Q: What surface of the target, an acyl-CoA thioester hydrolase, does this nanobody cover?

A: A largely hydrophobic patch where helices meet strands, plus a neighboring loop. All structures and binding effects here are computed, not measured.

Q: The target is: MIKHSHNVRVYYEDTDAGGIVYYANYLKFLERARTEWLRQMGTDQDILLERSVGFVVKRVEMDNHAPARFNELLCIQSEIVELKRASLVFKQIIISPNKQCLVSALIRVACVNLSNMKPQAIPDKILGEFSRVI

The starting binder is: EVQLVESGGGLVQAGGSLRLSCAASGRTSIISFMGWFRQAPGKERTFVARIVISTGNTYYADSVKGRFTISRDNAKNTVYLQMNSLKPEDTAIYYCAAYNYRLLGFLEEYWGQGTQVTVSS

Numbering runs sequentially along each chain, without an antibody scheme. Each step changes the incumbent, the best design so far. Swapped residues are the binder's, and the partners they touch are the target's.

The first step is N57->R with L104->E. N57 in CDR2 has no steady partner. L104 in CDR3 nestles among R34, L38, F55, F90 and V109. Is predicted binding better or worse?

A: Far worse, with no reliable binding pose. Burying a charge in that greasy pocket is the likely cost, though the swaps aren't separated.

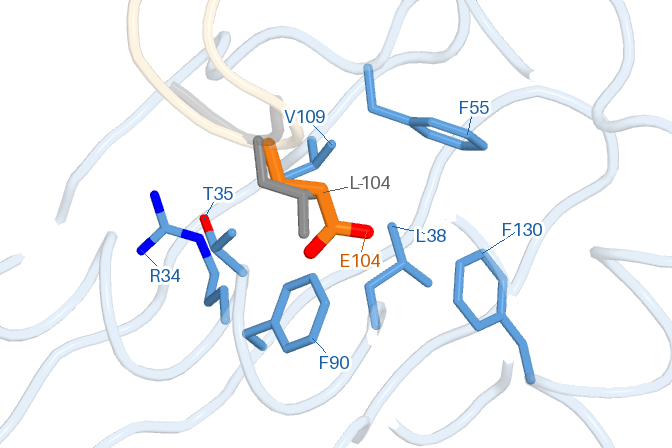
L104->E beside target R34, L38, F55, F90 and V109, with the old side chain gray, the new orange and the target's residues blue. In every panel, a dashed line is a polar contact in that particular model; the text follows the consensus of the predictions, so the two can differ.

Q: In CDR2, R50 hydrogen-bonds to L49, S52 and S115, while Y59 touches L49 and bonds to E50's backbone. How do R50->Q and Y59->F compare with the incumbent?

A: They probably match it, so it stays. Q50 bonds to L114's backbone and touches S115, while F59 only grazes S52. The original hydrogen bonds seem replaceable.

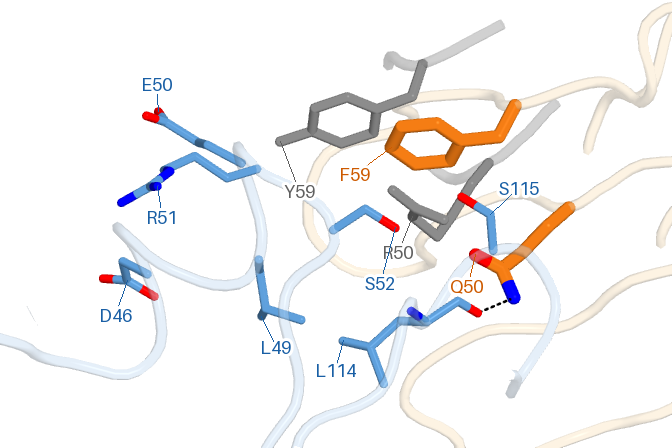
R50->Q and Y59->F near target L49, E50, S52, L114 and S115.

Q: F33 in CDR1 touches L49 and L114, and L104 fills the pocket. Is my colleague right that F33->L with L104->M weakens binding?

A: No, predicted binding is stronger, and both carry forward. L33 keeps L49. M104 keeps leucine's pocket contacts and backbone bonds to R34 and F55. Flexible methionine may fit more comfortably, but either swap could be responsible.

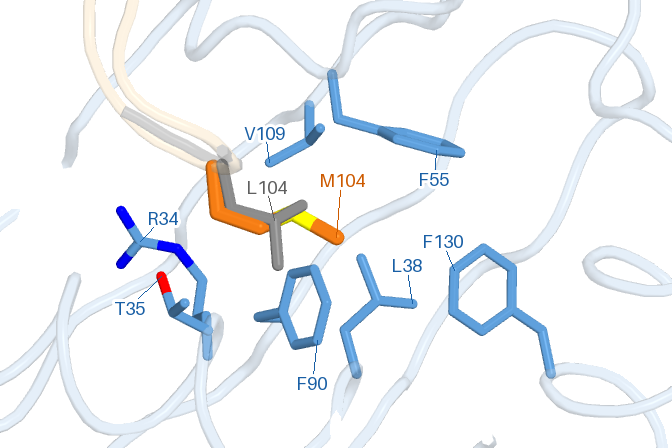
L104->M among target R34, L38, F55, F90 and V109.

Q: In CDR3, Y101 lies against Q45, L49, G54, V56 and L114 and bonds to F55's backbone. R102 forms a salt bridge with E31, and L103 touches L38, D44, Q45, L48 and F55. Should Y101->S, R102->F and L103->S strengthen or weaken binding?

A: They are predicted to weaken it greatly, leaving no credible complex. Losing so much packing along with the charge pair is probably too costly.

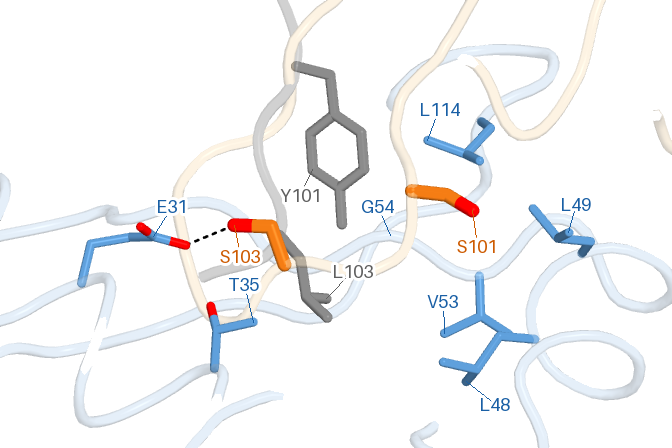
Y101->S and L103->S near target T35, L48, L49, G54 and L114.

Q: G105 makes a backbone hydrogen bond with V57, and L107 rests on V56. What do G105->A and L107->R do to the interaction?

A: They loosen it severely in the prediction, and no dependable pose emerges. Alanine may crowd the backbone pairing, or arginine may suit hydrophobic V56 poorly.

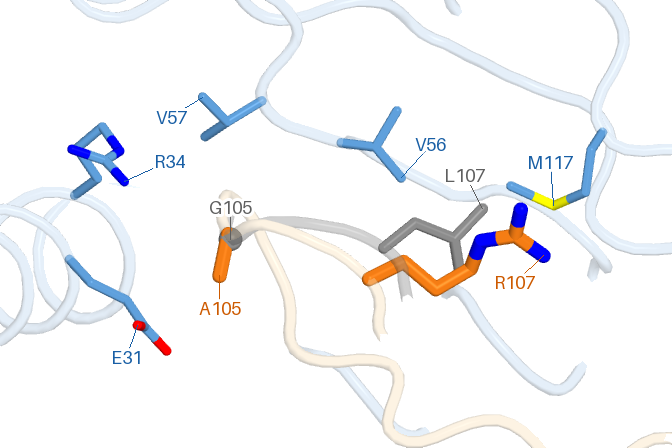
G105->A and L107->R near target E31, V56, V57 and M117.

Q: L33 touches L49, and S54 in CDR2 brushes D46. Would binding be better or worse after L33->F and S54->Q?

A: Neither, it is expected to be similar, and the incumbent stays. F33 reaches L49 and M117, while Q54 finds no steady partner. Position 33 seems to accept either hydrophobic residue.

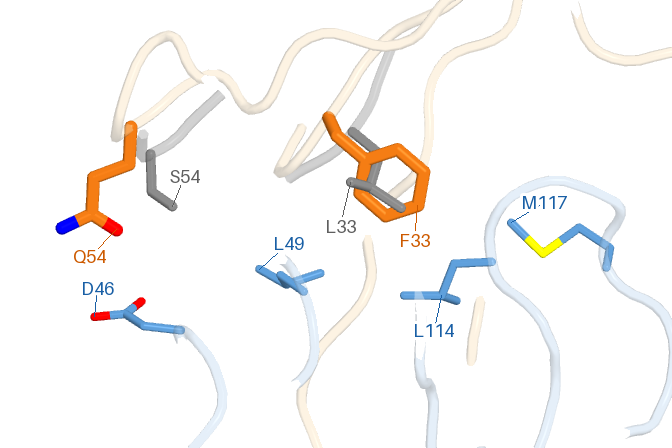
L33->F and S54->Q near target D46, L49 and M117.

Q: Y101 spans L49, G54 and V56, and G105 pairs with V57. Do Y101->S and G105->I leave binding better or worse?

A: Far worse, by prediction, with no trustworthy pose. Serine gives up the ring's packing, and branched isoleucine may distort the backbone pairing.

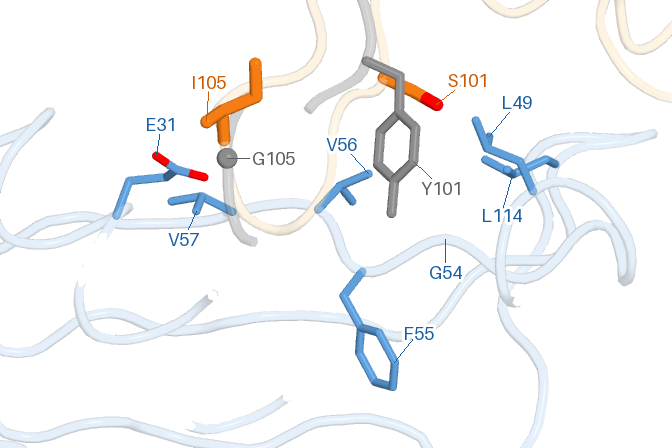
Y101->S and G105->I near target L49, G54, F55, V56 and V57.

Q: R50 bonds to S52 and S115, L103 sits against L38, Q45 and F55, and L107 touches V56. Evaluate R50->T, L103->F and L107->F.

A: Together they probably underperform the incumbent. T50 bonds to S115's backbone, F103 keeps similar neighbors but loses its backbone bond to T35, and F107 adds M117. The rings may fit less well than leucine, though no swap is isolated.

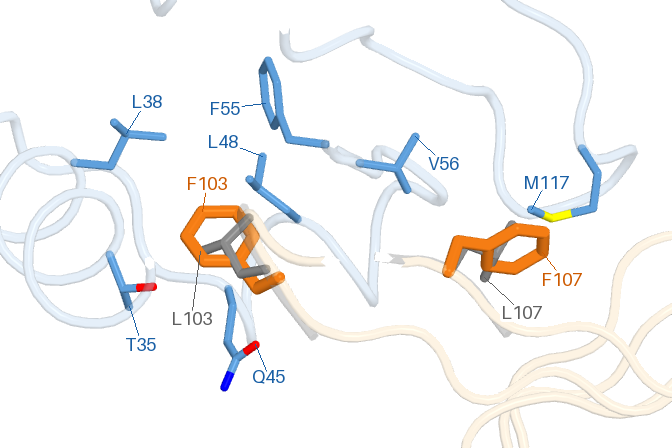
L103->F and L107->F near target T35, L38, F55, V56 and M117.

Q: V52 in CDR2 touches L49, and G105 pairs with V57. Is it true that V52->I with G105->N binds more poorly?

A: No, it is predicted to bind more strongly and becomes the incumbent. I52 stays on L49, perhaps covering it better. N105 keeps the backbone bond and touches E31, while binder R102 loses its salt bridge there.

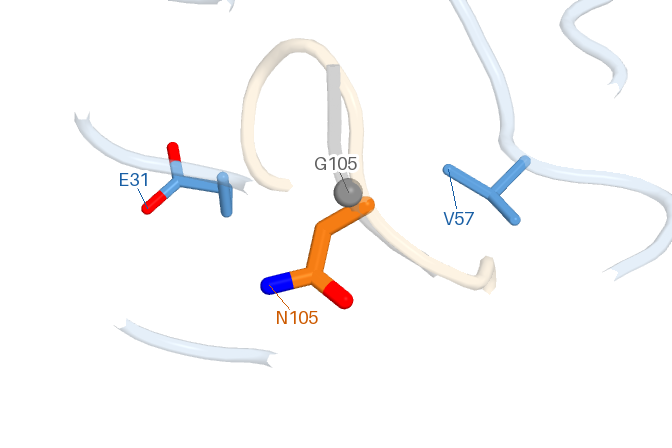
G105->N beside target E31 and V57.

Q: N105 now touches E31 and pairs with V57. Is N105->L predicted to strengthen or weaken binding?

A: To weaken it sharply. L105 keeps both contacts, so they don't explain the drop. A greasy side chain may sit badly beside charged E31.

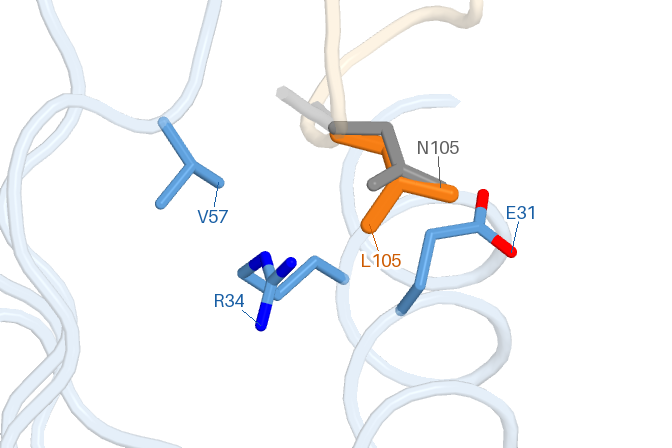
N105->L near target E31, R34 and V57.

Q: S54 only skims L49. What does S54->M do to the interaction?

A: It loosens the modelled interaction. M54 finds no steady partner, and binder R50 and Y59 lose contacts with target S115. A slight shift of CDR2 could be responsible.

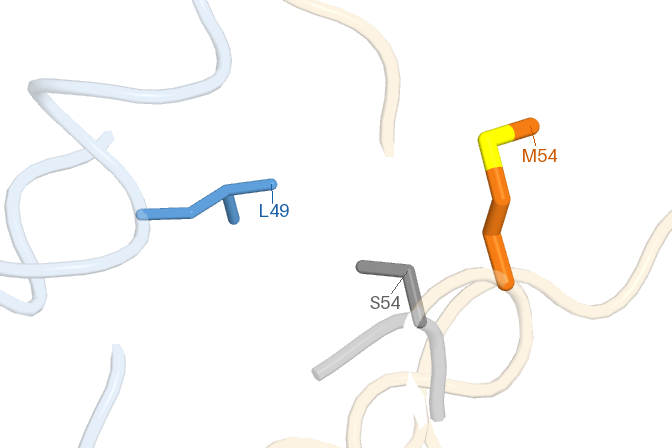
S54->M near target L49.

Q: I52 rests against L49. Would the binder do better or worse after I52->V?

A: Worse, the prediction suggests. Valine hardly reaches L49, so isoleucine's extra carbon appears useful and probably contributed to the earlier gain.

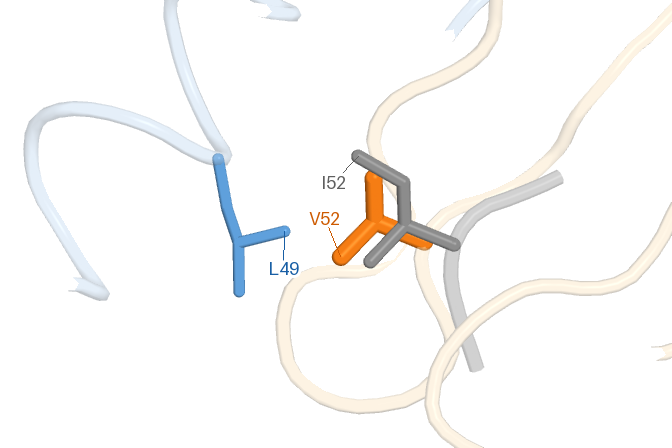
I52->V beside target L49.

Q: S54 skims L49, and F106 in CDR3 covers V57 and V60. Is binding better or worse with S54->H and F106->H?

A: Worse, as computed. H54 gains a hydrogen bond to D46, but H106 only brushes V56. Losing hydrophobic cover over V57 and V60 may outweigh the new bond.

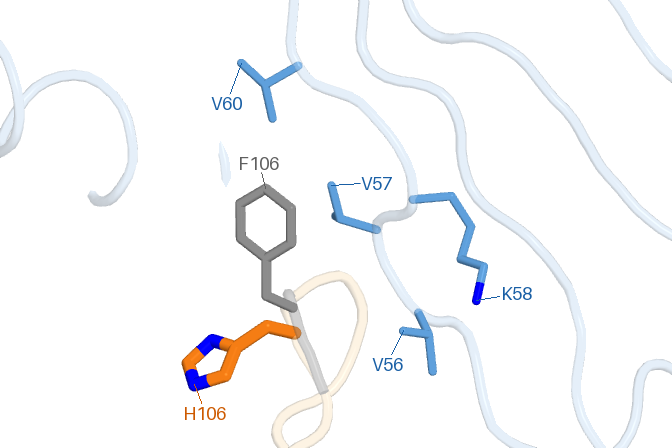
F106->H near target V56, V57 and V60.

Q: M104 sits among R34, F55, F90 and V109, and N105 touches E31 and V57. How do M104->R and N105->Y compare with the incumbent?

A: They probably fall far below it, with no convincing pose. Arginine would bury a charge beside target R34, and tyrosine may be too bulky.

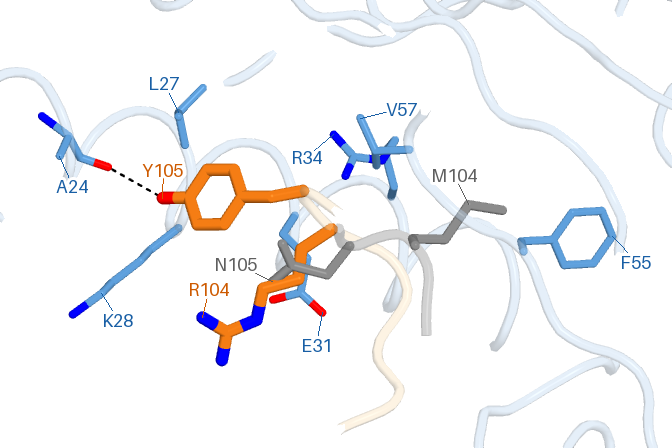
M104->R and N105->Y near target L27, E31, R34, F55 and V57.

Q: Y101 spans L49, G54 and V56, and F106 covers V57 and V60. My colleague expects poorer binding from Y101->I with F106->M. Is that so?

A: Yes, far poorer in the prediction, which settles on no reliable pose. Both replacements are hydrophobic, so ring shape or the tyrosine's hydrogen bond to F55 probably matters too.

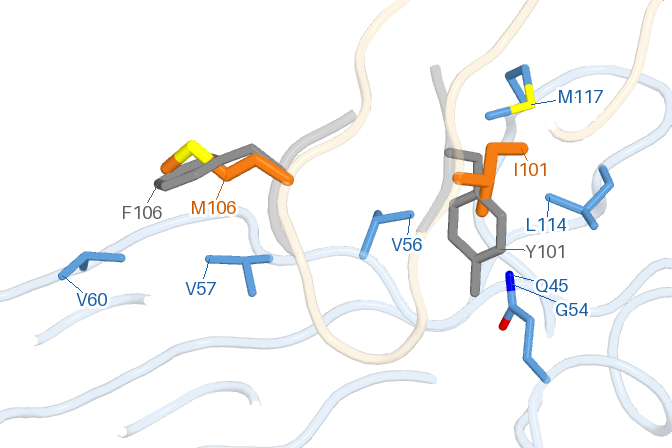
Y101->I and F106->M near target G54, V56, V57, V60 and L114.

Q: L33 now just grazes L114, and M104 occupies the pocket. Should L33->F and M104->I strengthen or weaken binding?

A: They are predicted to weaken it greatly. F33 touches L49 and L114, and I104 keeps the pocket contacts, so the cause isn't evident. Since F33 was tolerated earlier, I suspect isoleucine's branching next to the backbone.

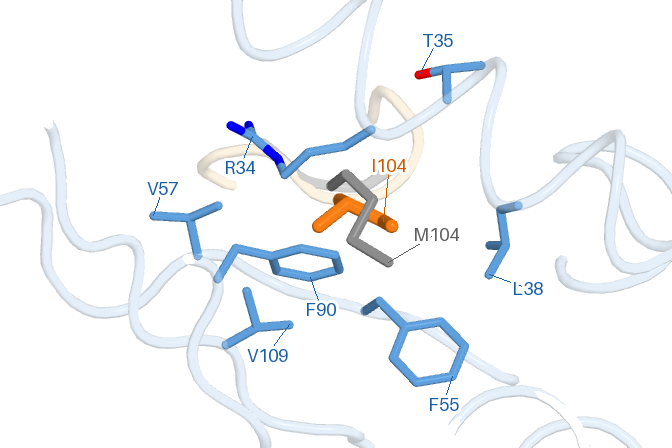
M104->I among target R34, L38, F55, F90 and V109.

Q: Y59 leans on S115. What does Y59->K do to the interaction?

A: It tightens the predicted interaction and is kept. K59 only lightly meets E50, S52 and S115, while binder framework residue F37 gains N116. Attraction to acidic E50 is plausible, though no salt bridge appears.

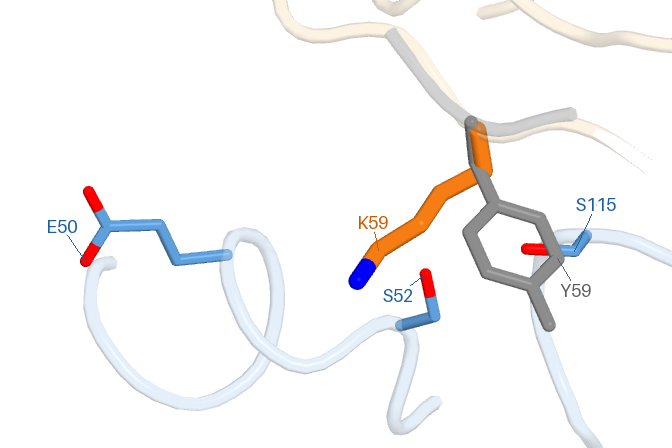
Y59->K near target E50, S52 and S115.

Q: I53 and T55 in CDR2 have no steady partners, and N105 touches E31 and pairs with V57. Better or worse after I53->V, T55->G and N105->G?

A: Predicted binding is better, and all three carry forward. V53 and G55 still lack partners, and G105 keeps the V57 bond. Binder R50 and I52 gain contacts with target E50, and binder L33 regains L49. The loops may settle more easily, but no single swap earns the credit.

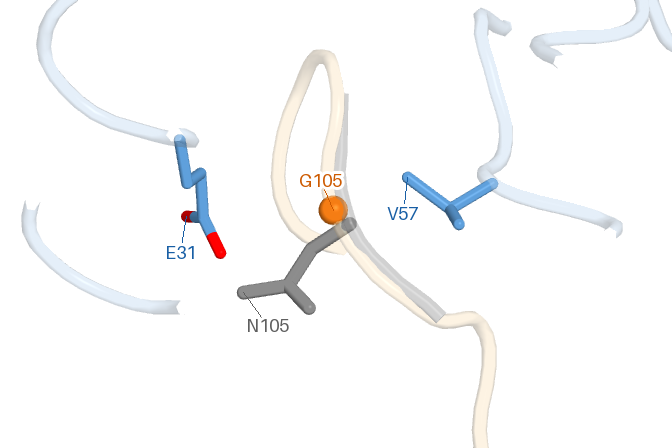
N105->G beside target E31 and V57.

Q: Which design is best overall?

A: That last one, predicted to bind far better than the start. It carries F33->L, V52->I, I53->V, T55->G, Y59->K and L104->M, with glycine restored at 105.

Its sequence is: EVQLVESGGGLVQAGGSLRLSCAASGRTSIISLMGWFRQAPGKERTFVARIIVSGGNTKYADSVKGRFTISRDNAKNTVYLQMNSLKPEDTAIYYCAAYNYRLMGFLEEYWGQGTQVTVSS

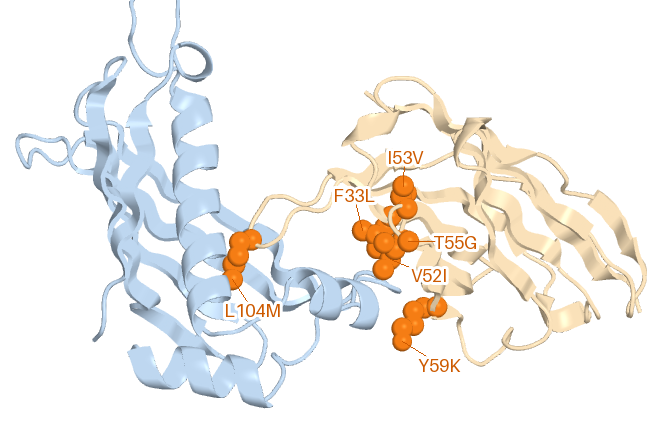
The final complex, target pale blue and binder pale orange, with side chains that differ from the start as orange spheres.

Q: What does this target want from a binder?

A: The predictions favor a CDR3 that pairs its backbone with target F55 and V57 and puts methionine or leucine at 104, in the pocket by F55, F90 and V109. They favor keeping Y101 and F106 as aromatic anchors, with leucines at 103 and 107, although those positions changed only in combinations. Binder 105 does best as glycine or asparagine.

In CDR2, they favor isoleucine at 52 against target L49, lysine at 59 near target E50, and serine over methionine at 54. Binder positions 33 and 50 look more forgiving. They disfavor charge or isoleucine at 104, bulky hydrophobic residues at 105, and stripping CDR3 of its rings.